User: This site on a putative pre-16S rRNA nuclease from Rhodoluna mixes hydrophobic side chains with charged ones, mostly acidic. How can an antibody Fv cover the former while accommodating the latter?

Target: MRSGRRLSVDVGKVRIGVAASDFHSILASGLETVARGAELEPSLKRIVELVDEIEPIEIYVGLPISMSGNNSASTQDAIQFAKQLSVLVAPEIRFIDERMTSITAANALKTSGRDSKSGRKIIDQIAATIILEQAIEQEKSTGEKPGKAIGEVIE

Starting Fv: VH: EVQLVQSGAEVKKPGASVKVSCKASGYTDDFLNFHWVRQAPGQGLEWIGGILPRRGTAKYRQKFQGRVTMTADTSTSTVYMELSSLRSEDTAVYYCARQELLAIGQNFTPALAVWGQGTLVTVSS VL: DVQVTQSPSSLSASVGDRVTITCRSSQSLLSSRYYILFSWYLHKPGKAPQLLIYETSNRFSGVPDRFSGSGSGTDFTLTISSLQPEDFATYYCMQSSWLSGTFGQGTKVEIK

Structure prediction before any mutation:
């Protein structure tokens, strides 16, 4: 396990959930939920500020691919967000395939009736935490950088 | 509407240093990078380095490493490039440029859309 | 340690001609750990460089539609469909990422 804090994001249409780890990657916990309006610049700026504050060695973006392997509009949205973030921050961005996580259950909670403002913020941060936990576990088990590099995903 | 205004022309002797300033009007975001680019007489554009004003983080082209320092003063919306141990081949017009977030459909991408007017630095004995 | 090779280094053309300028990067976008941006600039003596094309094919505001960009991987092209008198200038491609940039050598477009 490499030393250094990690940061993860769960990119949604209206909100981005953010989670971070401790320096030794023992714990992953929700950090913030970032509102996402029609303009991308304010949410992008906030994520850059969080990266600056956390100083992570690597950033993980959840990649929502259907179980059939087909990309969706949300898959392309996550990819585009990562492209834009990657030219504004120093840490490498890697994609975590959400099919390999319990994120599907967390996304079901987002849609099921947890519609309070507070509940939605917590659920988004939980999704980001799950992405981060999967990345940490993957590195522990393989000794390699988790997920896929940005060039491996971009067409 | 961002405009970049650079300091005036400089004449220097070999071995001296020069510090060029670049002041942004309407500068409100310190997470967008500034870049410094030069053009020597008869030569093409050459990227020197870039700086992130929020952190003061700078990266330089390897050939300038050790001779160039880039700094930012966010309180005055000004970035600086200092080049030391000047040689005659450092005679050039020095430009600053700032990233702007430009639309791509529903998304944004950074590009060097705003440029300063240039600063002529002449190194002569 | 990215290198960008631009060709031709110069060309002579008449008003109305179709002009094509190419750039090749030493680094493929598909093998990069970082997203890489590719852009085109126009530069006239005594003026600051001007952005023409950003992220491969997007025209910057105010750039006439006779300018178009294309490319993928390592190979990128700027096309001027019908050269106008104001288009005589030097053109540069640029490859960039976070706090990094590399210009091509430039292509001087001269009147025939």
């Amino acid at each position: 396990m490499r030393s250094g804090r990690r940061l993860s994001v769960d990119v949604g249409k209206v909100r981005i959930g953010v989670a971070a780890s401790d320096f030794h990657s023992i714990l992953a916990s929700g950090l913030e939920t970032v509102a996402r309006g029609a303009e991308l610049e304010p949410s992008l700026k906030r994520i850059v500020e969080l990266v600056d504050e956390i100083e992570p060695i690597e950033i993980y973006v959840g990649l929502p691919i259907s179980m059939s392997g087909n990309n969706s509009a949300s898959t392309q949205d996550a990819i585009q967000f990562a492209k834009q973030l990657s030219v504004l921050v120093a840490p490498e961005i890697r994609f975590i395939d959400e099919r390999m996580t319990s994120i599907t259950a967390a996304n079901a909670l987002k849609t099921s009736g947890r519609d309070s403002k507070s509940g939605r913020k917590i659920i988004d941060q939980i999704a980001a935490t799950i992405i981060l936990e999967q990345a940490i576990e993957q590195e522990k088990s393989t000794g390699e950088k988790p997920g896929k590099a940005i060039g491996e995903v971009i067409e | 509407e961002v405009q970049l205004v650079q300091s005036g022309a400089e004449v220097k002797k070999p071995g001296a240093s020069v510090k060029v300033s670049c002041k942004a009007s309407g500068y409100t975001d310190d997470f967008l990078n500034f870049h410094w680019v030069r053009q020597a007489p008869g030569q093409g554009l050459e990227w020197i380095g870039g700086i992130l004003p929020r952190r003061g983080t700078a990266k330089y082209r390897q050939k300038f490493q050790g001779r160039v320092t880039m700094t930012a003063d966010t309180s005055t919306s000004t970035v600086y490039m200092e080049l030391s141990s000047l040689r005659s081949e450092d005679t050039a017009v020095y430009y600053c440029a700032r990233q702007e977030l430009l639309a791509i459909g529903q998304n944004f991408t950074p590009a060097l859309a705003v440029w300063g007017q240039g600063t002529l630095v002449t190194v002569s004995s | 340690d990215v290198q960008v090779t631009q060709s031709p280094s110069s060309l002579s053309a008449s008003v109305g001609d179709r002009v094509t300028i190419t750039c090749r990067s030493s680094q493929s976008l598909l093998s990069s750990r970082y997203y890489i941006l590719f852009s085109w600039y126009l530069h006239k003596p005594g003026k600051a460089p001007q952005l023409l094309i950003y992220e491969t094919s997007n025209r910057f505001s105010g750039v006439p539609d006779r300018f178009s960009g294309s490319g993928s991987g390592t190979d990128f092209t700027l096309t001027i469909s019908s050269l106008q008198p104001e288009d005589f200038a030097t053109y540069y491609c640029m490859q960039s990422s976070w706090l990094s940039g590399t210009f091509g050598q430039g292509t001087k477009v001269e009147i025939k």

Advisor: Comparing mutants with the template, the best design so far, offers clues. All structures and binding effects here are computed, so they are plausible estimates rather than measurements. Numbering is sequential along each chain.

At the start, VH lies against the target's Leu40 to Asp52 helix, VL reaches Glu92 and the C-terminus, and both meet at Val87 and Leu88.

User: In what direction, if any, would VH Ala103→Lys move binding?

Advisor: Upward, by prediction, and this mutant becomes the template. In CDR-H3, alanine has no stable contact, while lysine just grazes target Glu39. VH Arg55 stops packing against target Glu55. Positive charge may suit the acidic surroundings, but so slight a contact explains little.

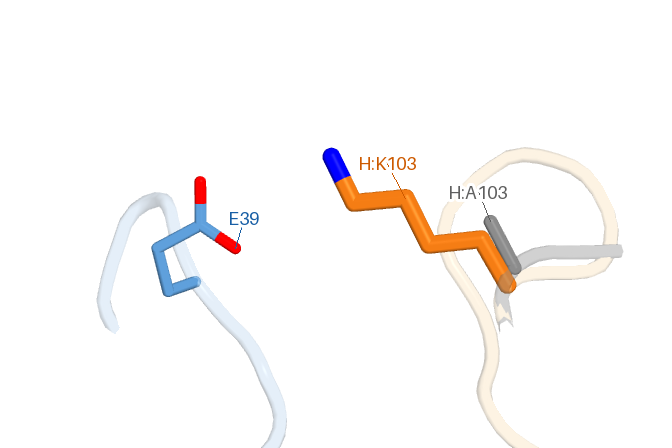
VH Ala103→Lys, with the old side chain gray, the new one orange and target Glu39 blue. The close-ups each come from a single predicted structure, whose polar contacts are dashed; the text counts only contacts that most of the models share.

User: What's the effect of VH Arg54→His?

Advisor: Negative, and strongly so in the prediction. The template's CDR-H2 arginine only brushes target Val48, Glu49 and Asp52, and the mutant cannot be placed reliably. Losing a positive charge near two carboxylates may be the cause. Arginine stays.

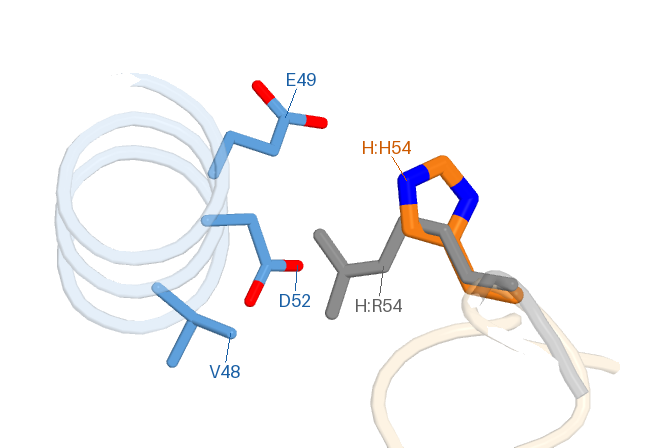
VH Arg54→His, with target Val48, Glu49 and Asp52.

User: After VH Leu52→Tyr with VL Trp98→Tyr, does the binder attach better?

Advisor: Yes, it is predicted to attach far better, and both mutations enter the template. In CDR-H2, leucine has no lasting contact, whereas tyrosine rests against target Asp52 and hydrogen-bonds to it. VH Arg55 loses its salt bridge to that aspartate.

In CDR-L3, tyrosine covers target Val87 through Ala90 as tryptophan does, but without the hydrogen bond to the Leu88 backbone. The new VH contact is a plausible contributor, though neither mutation is seen alone.

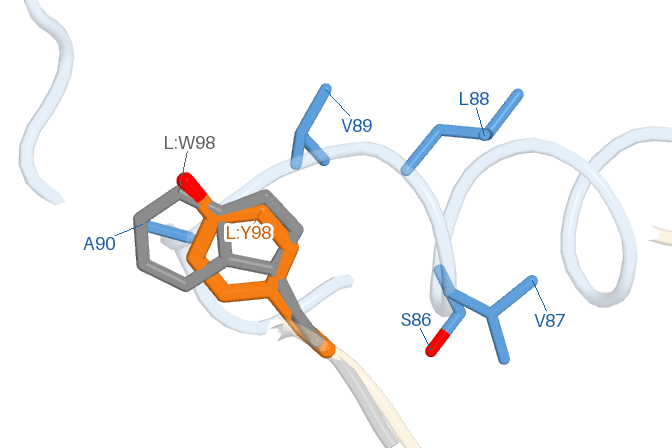
VL Trp98→Tyr, with target Ser86 through Ala90.

User: What outcome would you anticipate from VH Tyr52→Glu?

Advisor: A predicted decline, so tyrosine stays. Its packing and hydrogen bond with target Asp52 disappear, and glutamate merely skims target Leu88. VH Asn107 also loses its hold on target Gln84. Repulsion from the aspartate probably compounds the loss of the ring.

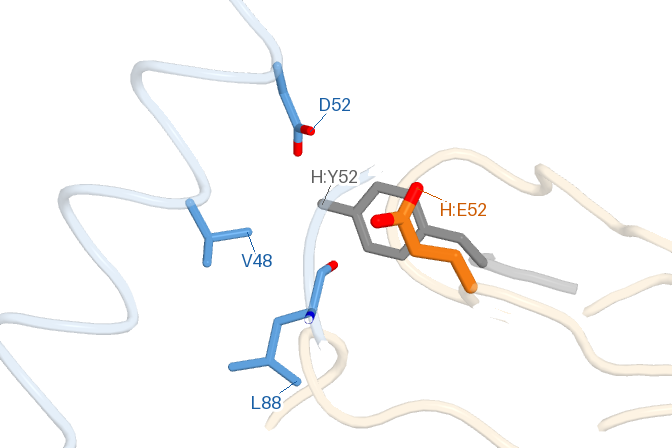
VH Tyr52→Glu, with target Val48, Asp52 and Leu88.

User: After VH Phe31→Trp, does the Fv bind more or less avidly?

Advisor: Apparently neither; modelled binding is about the same, and the template stands. This CDR-H1 phenylalanine lies against target Lys45 and Val48, and tryptophan extends to Glu41 and Leu44 as well. The smaller ring seems sufficient.

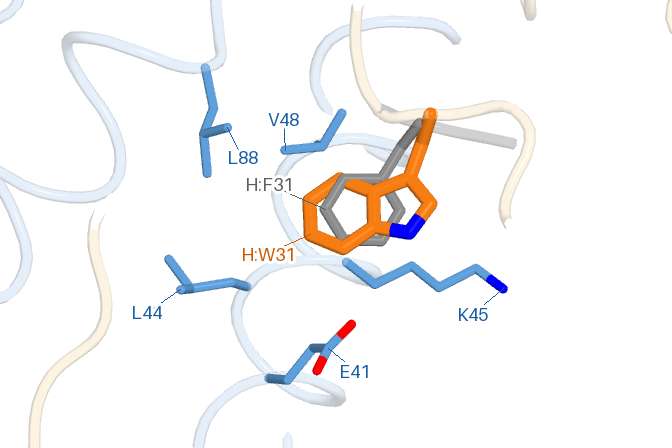
VH Phe31→Trp, with target Glu41, Leu44, Lys45 and Val48.

User: Does VL Ser32→Pro with VL Ser97→Asn compromise recognition?

Advisor: Yes, predicted recognition suffers, and both serines stay. Proline in CDR-L1 keeps the backbone hydrogen bond with target Gly151, and asparagine in CDR-L3 grazes target Val87 as serine does. The losses are nearby: VL Tyr34 leaves target Glu92, and VL Tyr35 loses its contacts with target Ser86 and Val87. Proline might distort the loop, but either mutation could be responsible.

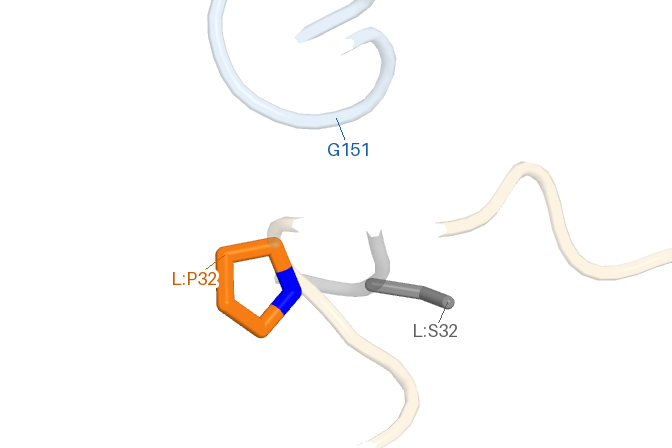
VL Ser32→Pro, with target Gly151.

User: Which way would VL Tyr35→Lys with VL Ser97→Asp move binding?

Advisor: Sharply downward, by prediction, so neither is kept. The CDR-L1 tyrosine nestles against target Lys83, Val87, Ile150 and Ile154, with a backbone hydrogen bond to Ser86, while the serine hardly reaches Val87. The mutant has no trustworthy binding arrangement. Charges beside this largely hydrophobic patch may be costly, though their effects cannot be separated.

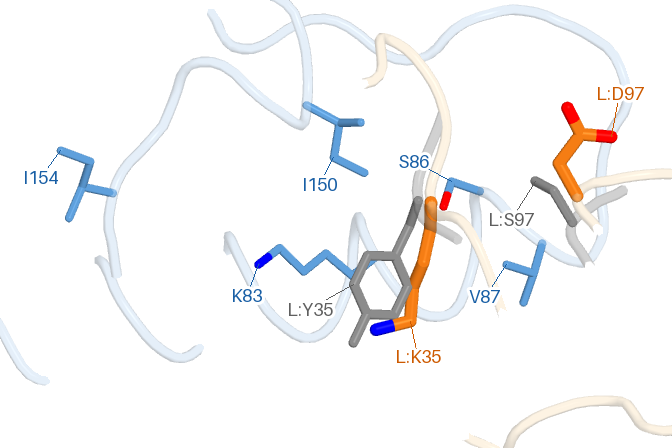
VL Tyr35→Lys and VL Ser97→Asp, with target Lys83, Ser86, Val87, Ile150 and Ile154.

User: What's the effect of VL Tyr35→Leu?

Advisor: Negative, as computed, and tyrosine remains. Leucine preserves the contacts with target Lys83, Ser86 and Val87 but misses Ile150 and Ile154. This suggests that the position needs reach as well as hydrophobic character.

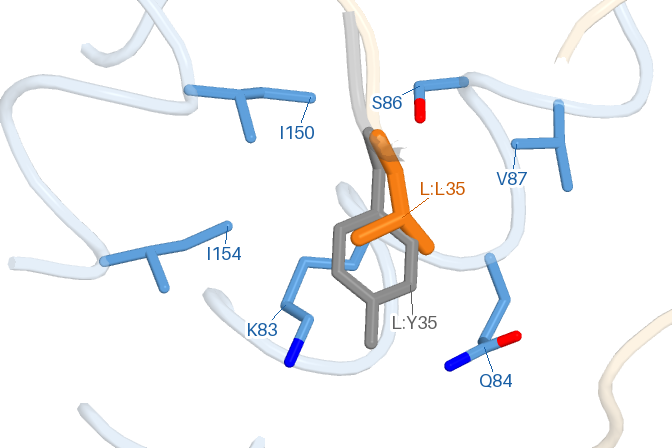
VL Tyr35→Leu, with target Lys83, Ser86, Val87, Ile150 and Ile154.

User: Does the binder attach better after VL Leu37→Ile?

Advisor: No, it is expected to attach about as before, so leucine stays. Both isomers sit against target Val87 from CDR-L1, and the branching appears to matter little.

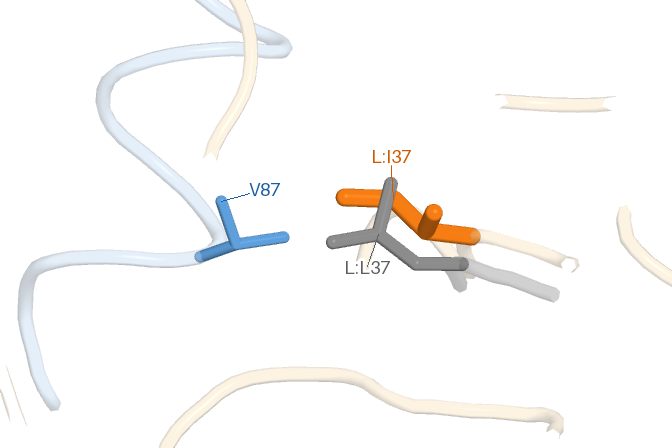
VL Leu37→Ile, with target Val87.

User: What would you anticipate from VH Leu101→Val with VL Tyr35→Glu?

Advisor: A large predicted decline, leaving the template unchanged. In CDR-H3, leucine presses against target Glu41 and Leu88, whereas the shorter valine only brushes Glu41 and Leu44. The VL glutamate keeps target Lys83, Ser86 and Val87 but loses both isoleucines. Thinner packing and a partly buried carboxylate could each contribute.

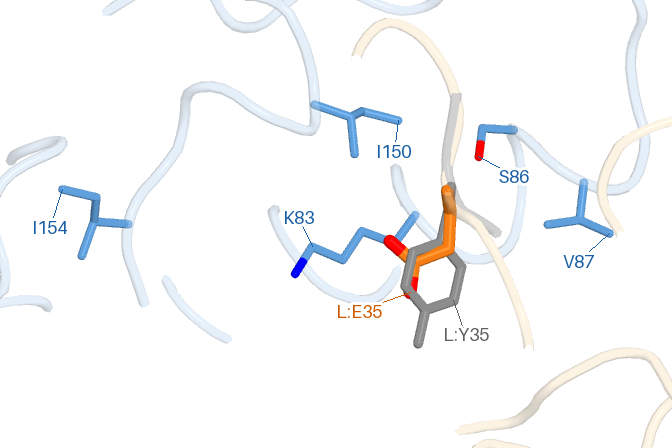
VL Tyr35→Glu, with target Lys83, Ser86, Val87, Ile150 and Ile154.

User: Is binding more or less avid after VH Asp30→Trp?

Advisor: Neither, it seems from the prediction, and aspartate stays. This CDR-H1 position makes no persistent target contact with either side chain, which probably explains its indifference.

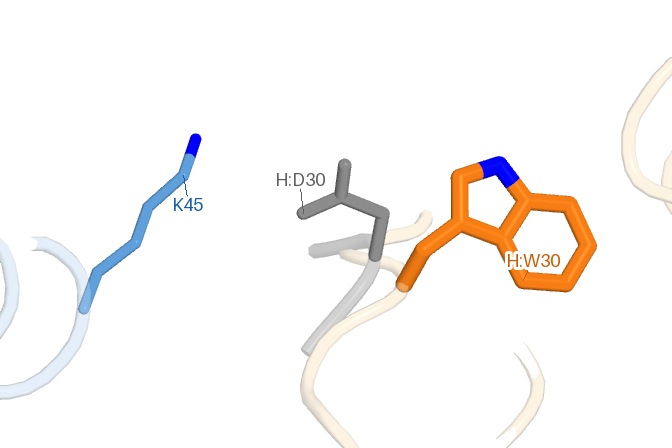
VH Asp30→Trp, with target Lys45.

User: Does VH Phe108→Ile compromise recognition?

Advisor: No, predicted recognition improves, and this mutant becomes the template. The CDR-H3 phenylalanine contacts target Leu40 and Glu41. Isoleucine keeps both, adds Leu44 and restores a backbone hydrogen bond to Gln84 seen in the starting design. VH Phe31 also picks up target Glu41, and VH Asn107 meets target Gln80. A compact, branched side chain may let the loop settle closer.

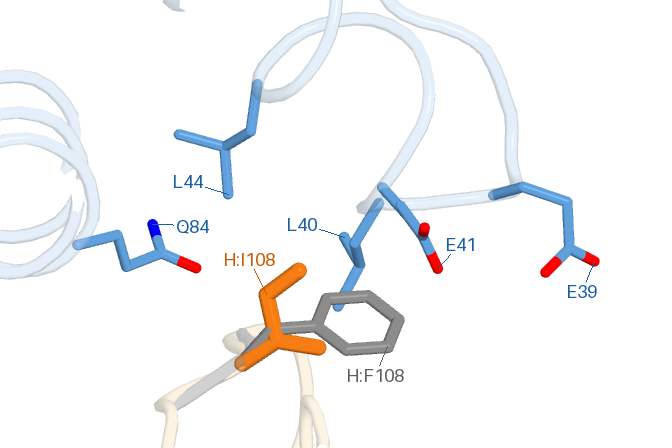
VH Phe108→Ile, with target Leu40, Glu41, Leu44 and Gln84.

User: In what direction, if any, would VL Leu30→Glu move binding?

Advisor: None; computed binding stays roughly put, and leucine is retained. It lies against target Glu155 from CDR-L1, while glutamate finds no steady partner. Elsewhere, VH Arg54 gains a salt bridge with target Glu49. These changes may offset each other, or both may be minor.

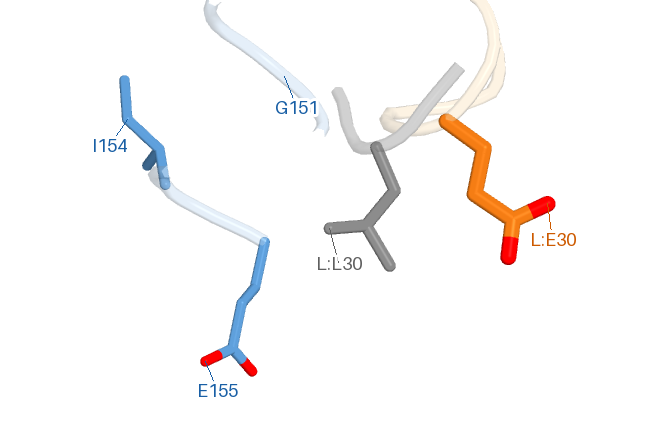
VL Leu30→Glu, with target Gly151, Ile154 and Glu155.

User: What's the effect of VL Leu29→His with VL Tyr98→Phe?

Advisor: Neutral, by prediction, so neither is adopted. In CDR-L1, leucine's faint contacts with target Gly151 and Ile154 give way to histidine resting on Glu155. Phenylalanine covers target Val87 through Ala90 just as tyrosine does, hinting that the hydroxyl is dispensable, although the pairing could mask opposing effects.

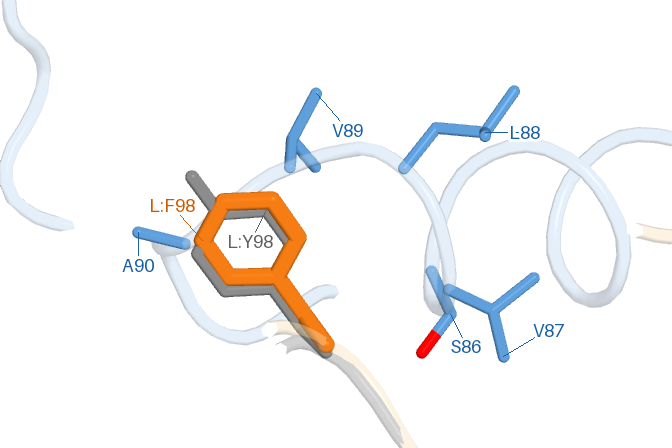
VL Tyr98→Phe, with target Ser86 through Ala90.

User: Which design ranks best overall?

Advisor: The template carrying VH Leu52→Tyr, Ala103→Lys and Phe108→Ile, plus VL Trp98→Tyr. It is predicted to bind far better than the start, and its interface is modelled with confidence.

Its sequence: VH: EVQLVQSGAEVKKPGASVKVSCKASGYTDDFLNFHWVRQAPGQGLEWIGGIYPRRGTAKYRQKFQGRVTMTADTSTSTVYMELSSLRSEDTAVYYCARQELLKIGQNITPALAVWGQGTLVTVSS VL: DVQVTQSPSSLSASVGDRVTITCRSSQSLLSSRYYILFSWYLHKPGKAPQLLIYETSNRFSGVPDRFSGSGSGTDFTLTISSLQPEDFATYYCMQSSYLSGTFGQGTKVEIK

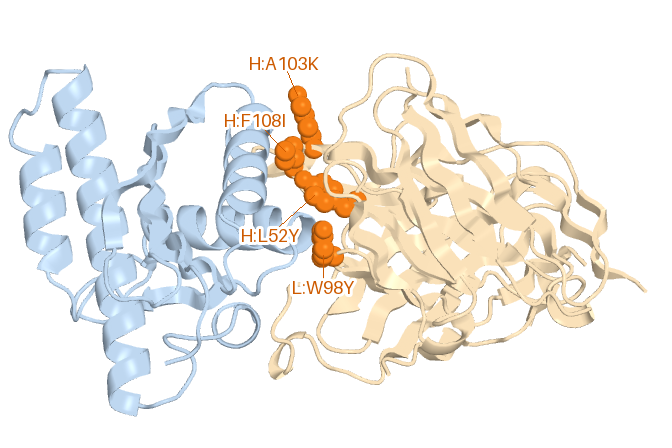
The whole final complex, with the target pale blue, the binder pale orange and side chains that differ from the start as orange spheres.

User: What does this target want from a binder?

Advisor: The predictions favor a well-fitted hydrophobic center. VH Leu101 and Pro110, VL Leu37 and an aromatic ring at VL position 98 surround target Val87 and Leu88. VL Tyr35 reaches onward to target Ile154, and a branched aliphatic residue at VH position 108 meets target Leu40 and Leu44. Either phenylalanine or tryptophan serves at VH position 31.

Along the acidic edge, they favor hydrogen-bond donors and positive charge: VH Tyr52 and Arg54 at target Asp52, and VH Lys103 near target Glu39.

They argue against an acid at VH position 52, histidine at VH position 54 and leucine at VL position 35. Charges at that VL position, a shorter VH residue 101 and replacements of VL Ser32 and Ser97 are also suspect, though only from paired mutations. Extra bulk at VH positions 30 and 31 brings no predicted gain.